Client: The target is an SRPBCC family protein from Aquimarina algiphila: MISIKQTFYLDHNIKDVYEFVNDPVNEVSWVSSVKKVEQMVDDQLRLQYDFLGRKETFVMQISTEAFHLRNYKSVEGAFPMKGQQSFESIKNGKATKFDWYFEMDPGKYFGLIPLMIIKKATEKVMKKDGTNLNKLISQSMMSV

The starting nanobody, numbered sequentially, is: EVQLVESGGGLVQAGGSLRLSCVASGITVSEAFLAWYRQPPGNERDWVATIYEDFIMYADSVKGRFTVSRDNAKNTLYLQMNSLEPEDTATYYCWDLIDNIWGQGTLVTVSS

Computed backbone of the complex, before any changes:
């Protein structure tokens, strides 16, 4: 099993950050391993991942506490994975502390790639994705 | 776009040495998540080694015999292979794990 937790300080208020992250339309734009998203019934998303030379479809159950938590958990897919995204207002409401927890139990799904290498690759991708949120949220605010 | 080109393969006798090169363009080798894989004749690709920043890891079958390194000025990844065995005969590939880009491969044949 692999688990990762990363923290990002975003220059947007908590409402803007939460709504961007929780909108399924945005999943493909900021989570680089996700290539296609389809919203399903009962707060589920069907996601097509492309990561480490593997393509796989997962169905994720989403649950939220508005402006505080977004949880996701695989209910279909090649292996168990889940995450938690936490949002905390800082700098008198001008910025957001965004905590992203992720875990997966891939077993042998990635073949002979050692778990430590899978973990470090996942950390690199998550760090880039979270760092890019500032820009992507700003760009989304420029549209009608 | 990202491009990886391997070279340095050839025929070598058991116990010998070779150094493989993987020249990269479109990425910076010092920042990239790179690996060496090999495909023995009639078999699937096997992991050999991975390098990312200060992190380096080797497959058990090559530990102590193979060394991965980088030359940042030449944007090149190397695989130094010592004490070669006939079982090391394979086509060797470099792979950008994150961008999922493979080189074309370079053949290494180790004769007994």
């Amino acid at each position: 099993m692999i688990s990762i937790k990363q923290t990002f300080y975003l220059d947007h208020n908590i409402k803007d950050v939460y709504e961007f992250v929780n909108d399924p339309v945005n999943e493909v734009s900021w989570v680089s391993s996700v290539k296609k998203v389809e919203q399903m019934v009962d707060d589920q998303l069907r996601l097509q991942y492309d990561f480490l030379g593997r393509k796989e479809t997962f169905v994720m159950q989403i649950s939220t506490e508005a402006f505080h938590l977004r949880n996701y958990k695989s209910v279909e897919g090649a292996f168990p994975m889940k995450g938690q995204q936490s949002f905390e207002s800082i700098k008198n409401g001008k910025a957001t502390k965004f905590d992203w927890y992720f875990e997966m139990d891939p077993g042998k799904y990635f073949g002979l790639i050692p778990l430590m290498i899978i973990k470090k690759a996942t950390e690199k991708v998550m760090k880039k994705d979270g760092t890019n949120l500032n820009k992507l949220i700003s760009q989304s605010m420029m549209s009608v | 776009e990202v491009q990886l080109v391997e070279s340095g393969g050839g025929l070598v006798q058991a116990g010998g040495s070779l150094r493989l090169s993987c020249v990269a363009s479109g990425i910076t080798v010092s920042e990239a998540f790179l690996a060496w894989y090999r495909q023995p004749p009639g078999n699937e690709r096997d992991w050999v080694a991975t390098i990312y920043e200060d992190f380096i890891m080797y497959a058990d079958s090559v530990k102590g015999r193979f060394t991965v390194s980088r030359d940042n000025a030449k944007n090149t990844l190397y695989l130094q292979m010592n004490s070669l065995e006939p079982e090391d005969t394979a086509t060797y590939y470099c792979w950008d794990l994150i961008d999922n880009i493979w080189g074309q491969g370079t053949l290494v044949t180790v004769s007994s």

Consultant: All structures and binding outcomes here are computed predictions, not assay measurements.

Client: What does L97G do in the binder's CDR3?

Consultant: L97 rests against target L52. The mutation is predicted to weaken binding sharply, leaving no reliable pose. Glycine probably sacrifices a hydrophobic contact and loosens the loop.

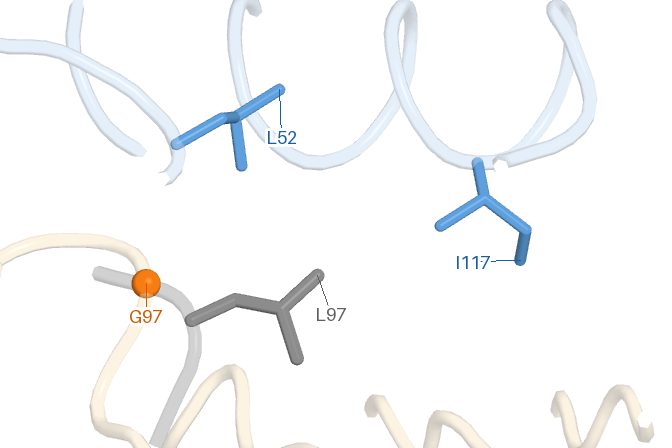
L97G near target L52 and I117, with the old side chain gray, the new one orange and target residues blue. Dashes in these pictures mark polar contacts in a single prediction; some don't hold up in repeat predictions, and the text doesn't count them.

Client: And L97F?

Consultant: Phenylalanine replaces the same leucine beside target L52, and the candidate scores below the parent sequence. Its placement is again uncertain, but a rigid ring may fit less well than leucine.

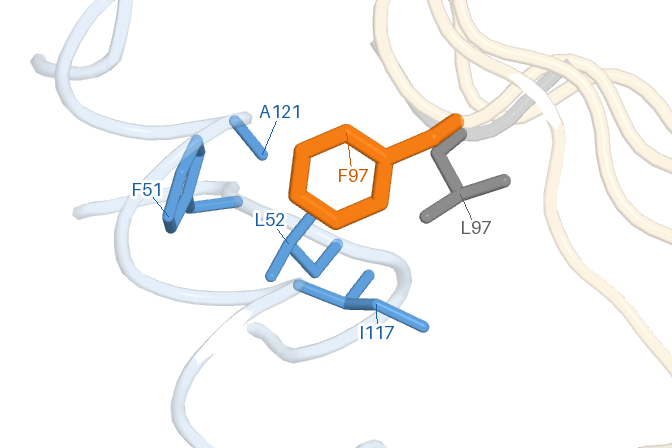
L97F laid onto the parent's pose, near target F51, L52, I117 and A121.

Client: What about W95M, also in CDR3?

Consultant: W95 touches target L52 and I113. This candidate scores far above the parent sequence and takes its place. M95 only grazes target G53, but binder Y37 now hydrogen-bonds to the target's L52 backbone, and binder W47 reaches L112 and I113. Binder E31 loses its backbone hydrogen bond to K124. Removing the bulky ring may let the framework settle against the target's loops.

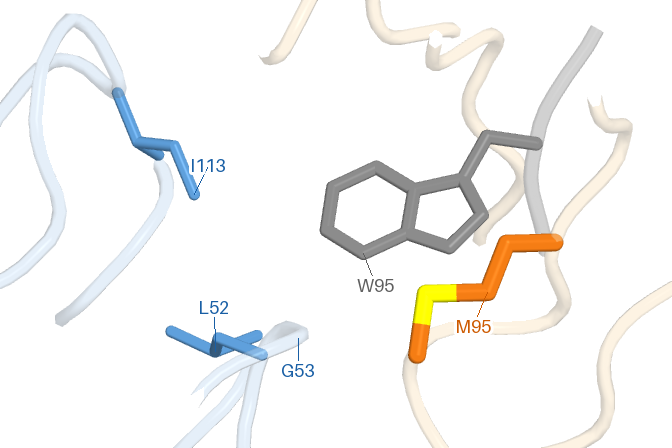
W95M near target L52, G53 and I113.

Client: How does I98V fare?

Consultant: I98, in CDR3, lies against A121, K124 and V125 on the target's helix. The mutation is predicted to strengthen binding and is carried forward. V98 keeps only K124, and binder Y37 loses its hydrogen bond, but binder D46 now touches target L112 and bonds to its backbone. The slight trim plausibly improves how the whole binder sits.

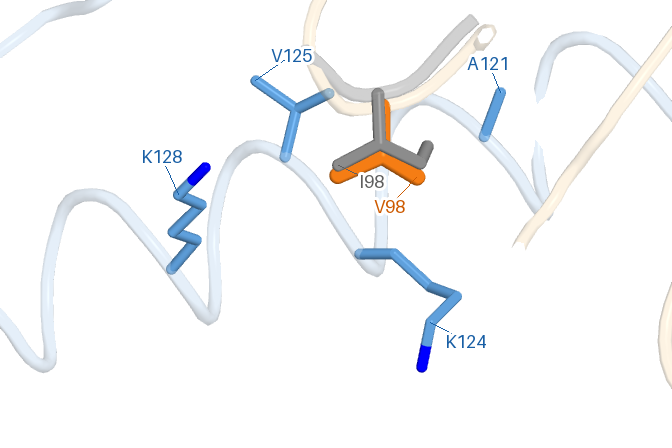
I98V near target A121, K124, V125 and K128.

Client: What happens with L97D?

Consultant: L97 still contacts target L52. The candidate falls far below the parent sequence, with no dependable pose. A charge probably suits this greasy spot poorly, and the other substitutions suggest that leucine's shape matters too.

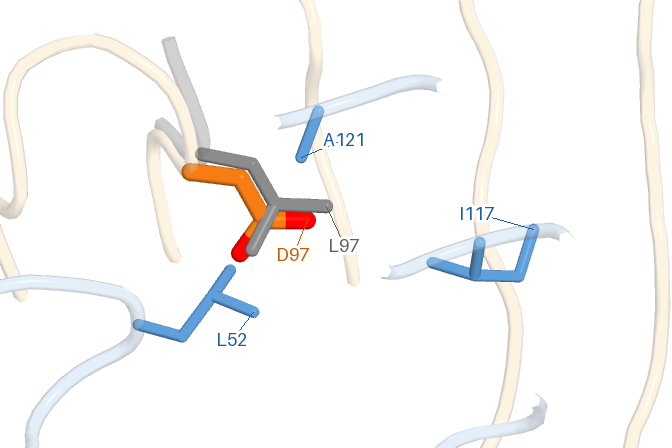
L97D near target L52, I117 and A121.

Client: And V98A?

Consultant: V98 leans on target K124. Alanine is predicted to weaken binding greatly. It still touches K124, and binder E31 regains its bond there, but binder R45, D46 and Y52 lose hydrogen bonds to target R54, L112 and K124, respectively. Valine may be the size that best positions the binder, with isoleucine too large and alanine too small.

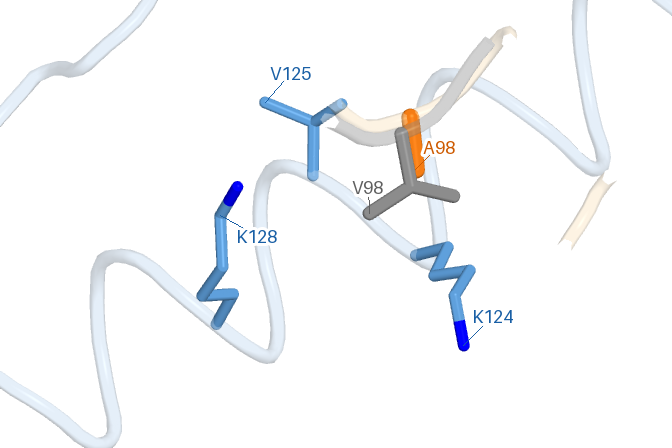
V98A near target K124, V125 and K128.

Client: What does N100G do?

Consultant: N100, in CDR3, sits against target D50 and hydrogen-bonds to its side chain and backbone. The candidate scores far below the parent sequence. Glycine merely brushes target D50 and G53, while binder E44, R45 and D46 lose their bonds to target R54 and L112. The asparagine likely anchors this side of the interface.

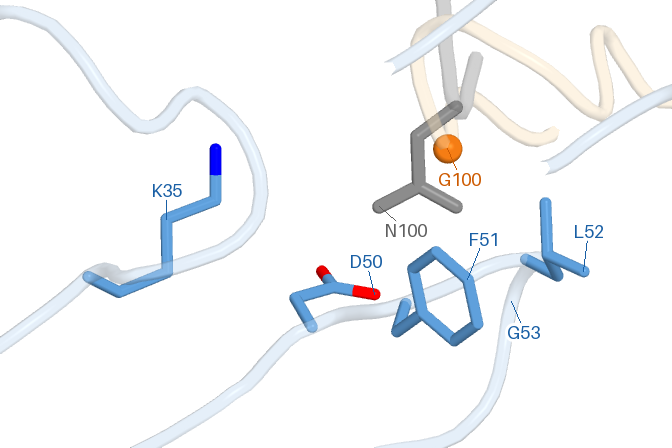
N100G near target D50, F51, L52 and G53.

Client: How about F55I, in CDR2?

Consultant: F55 lies on target M116 and I117. Predicted binding is about unchanged, so the parent sequence stays. I55 meets target K120 instead. Binder D46 trades target L112 for a salt bridge with R54, and binder Y37 regains its backbone partner. These gains and losses may cancel.

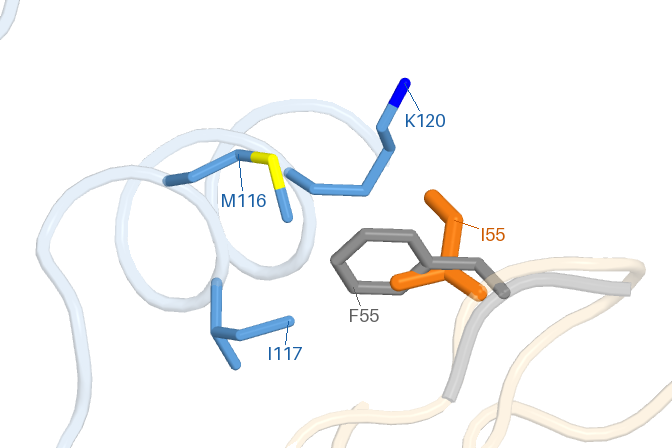
F55I near target M116, I117 and K120.

Client: And M57Y?

Consultant: M57, also in CDR2, covers target P114, M116 and I117. The mutation is predicted to weaken binding substantially. Tyrosine keeps M116 and I117 but misses P114. Although binder Y37 gains its hydrogen bond, D46 loses target L112 and F55 loses M116. Flexible methionine probably follows this surface better than a stiff ring.

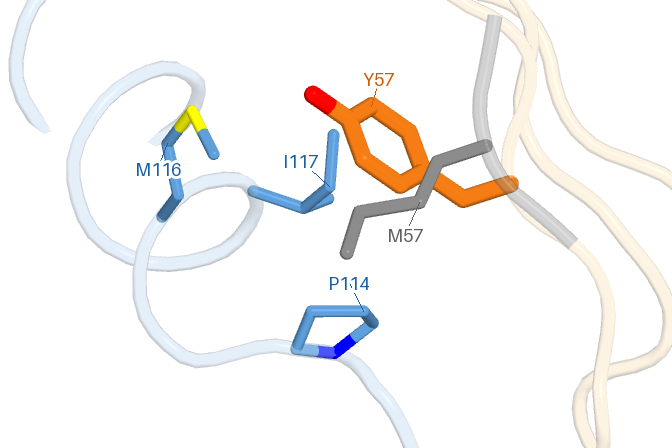
M57Y near target P114, M116 and I117.

Client: What does Y52D do?

Consultant: The binder's Y52, in CDR2, touches and hydrogen-bonds to target K124. This candidate scores above the parent sequence and replaces it. D52 forms a salt bridge with target K120, as does binder D54, and binder F55 now contacts that lysine too. Negative charge likely suits this lysine-rich helix face.

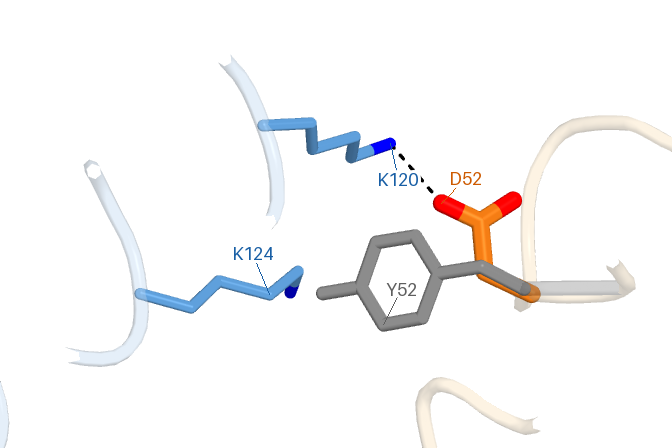
Y52D near target K120 and K124.

Client: What about D99Q, in CDR3?

Consultant: D99 forms a salt bridge with target K128. The candidate scores level with the parent sequence and is not kept. Glutamine hardly reaches K128, but the backbone of binder V98 gains a hydrogen bond to it, perhaps making up for the lost charge pair.

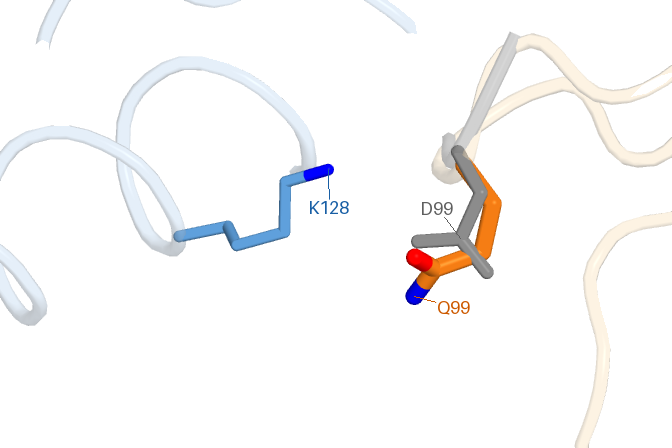
D99Q near target K128.

Client: And N100Y?

Consultant: N100 hydrogen-bonds to target D50 and its backbone. Tyrosine brings a large predicted weakening of binding. It spreads across target S32, S33, D50, F51 and V125, yet those hydrogen bonds vanish, and binder R45 and D46 lose their hold on target R54, G111 and L112. Given the glycine result, specific polar pairing seems to matter more here than bulk.

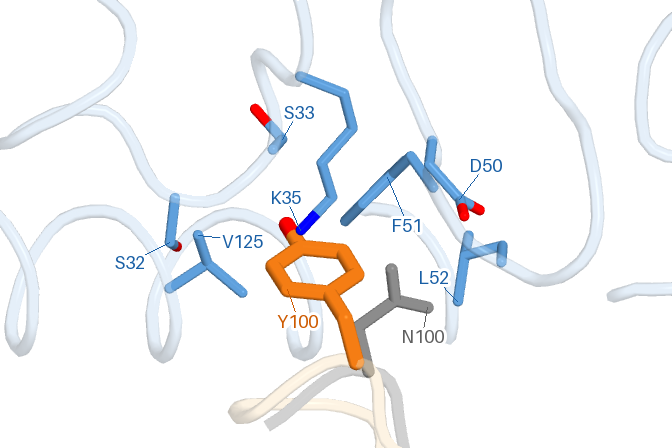
N100Y near target S32, S33, D50, F51 and V125.

Client: How does T50L fare in CDR2?

Consultant: The binder's T50 contacts target I117. This candidate lands far below the parent sequence. Leucine still touches I117 and binder Y37 gains its hydrogen bond, but binder E44 loses its salt bridge to target R54, and D46 loses G111 and L112. The larger side chain may nudge the framework out of position.

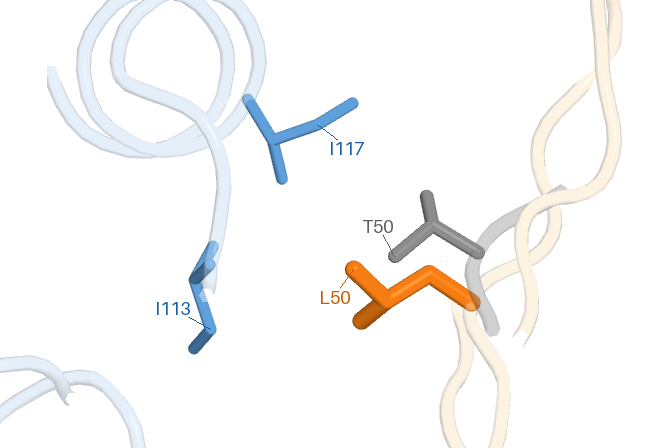
T50L near target I113 and I117.

Client: And T50Y?

Consultant: Tyrosine replaces the same threonine against target I117, and is predicted to weaken binding, though less than leucine. It keeps I117, and binder M95, V98 and N100 gain contacts with target L52, V125 and G53, respectively. However, binder R45 loses its bond to target R54, and D46 loses G111. The new contacts may partly offset a poorer fit, since size alone cannot explain why leucine fares worse.

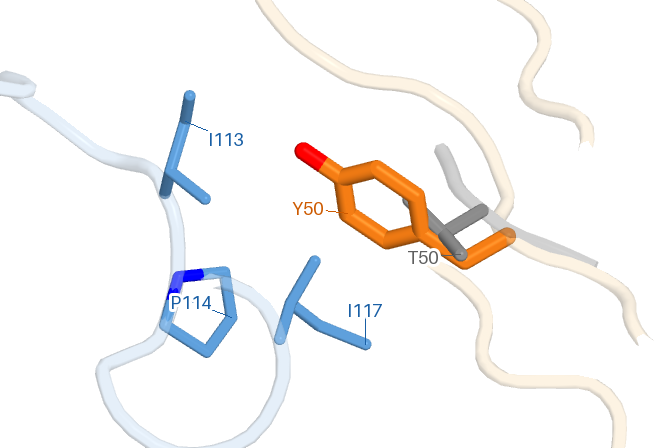
T50Y near target I113, P114 and I117.

Client: What does E53G do?

Consultant: The binder's E53, in CDR2, only skims target K124. Predicted binding hardly changes, and the parent sequence stands. Glycine makes no lasting target contact. Binder D52 gains a salt bridge to K124 while D54 loses one to K120, possibly an even exchange.

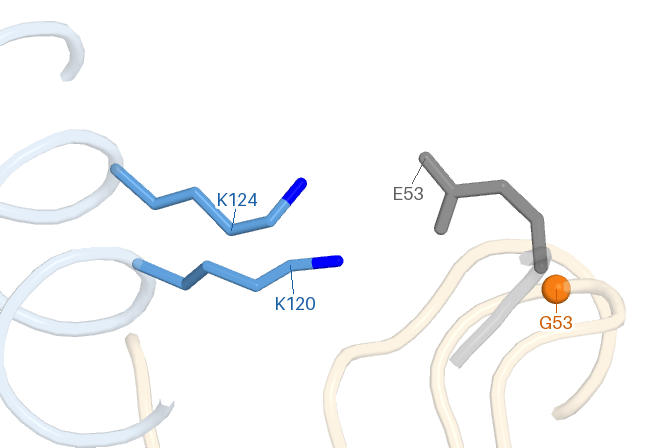
E53G near target K120 and K124.

Client: Which design is best overall?

Consultant: The one carrying W95M, I98V and Y52D, which scores far above the start and has a confidently predicted interface: EVQLVESGGGLVQAGGSLRLSCVASGITVSEAFLAWYRQPPGNERDWVATIDEDFIMYADSVKGRFTVSRDNAKNTLYLQMNSLEPEDTATYYCMDLVDNIWGQGTLVTVSS

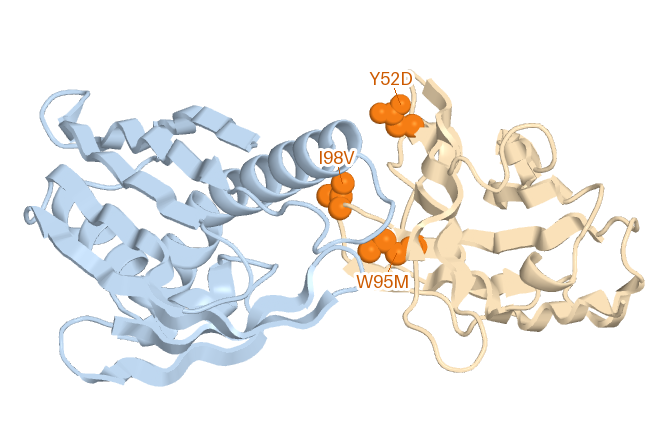
The final complex, with the target pale blue, the binder pale orange and the changed side chains as orange spheres.

Client: So what does this target want from a binder?

Consultant: The predictions favor hydrophobic cover for the target's stretch from L112 to I117, supplied by binder W47, F55 and flexible M57, with a small threonine at 50. Along the target's helix, they favor binder aspartates at 52 and 54 facing K120, and valine at 98 against K124.

Binder N100 supplies hydrogen bonds to target D50, while framework E44, R45 and D46 hold target R54 and L112. CDR3 does best with leucine at 97 and methionine rather than tryptophan at 95. Binder positions 53, 55 and 99 each tolerate the one substitution tried.

The predictions argue against replacing binder L97 or N100, shrinking 98 to alanine, enlarging 50, or putting tyrosine at 57.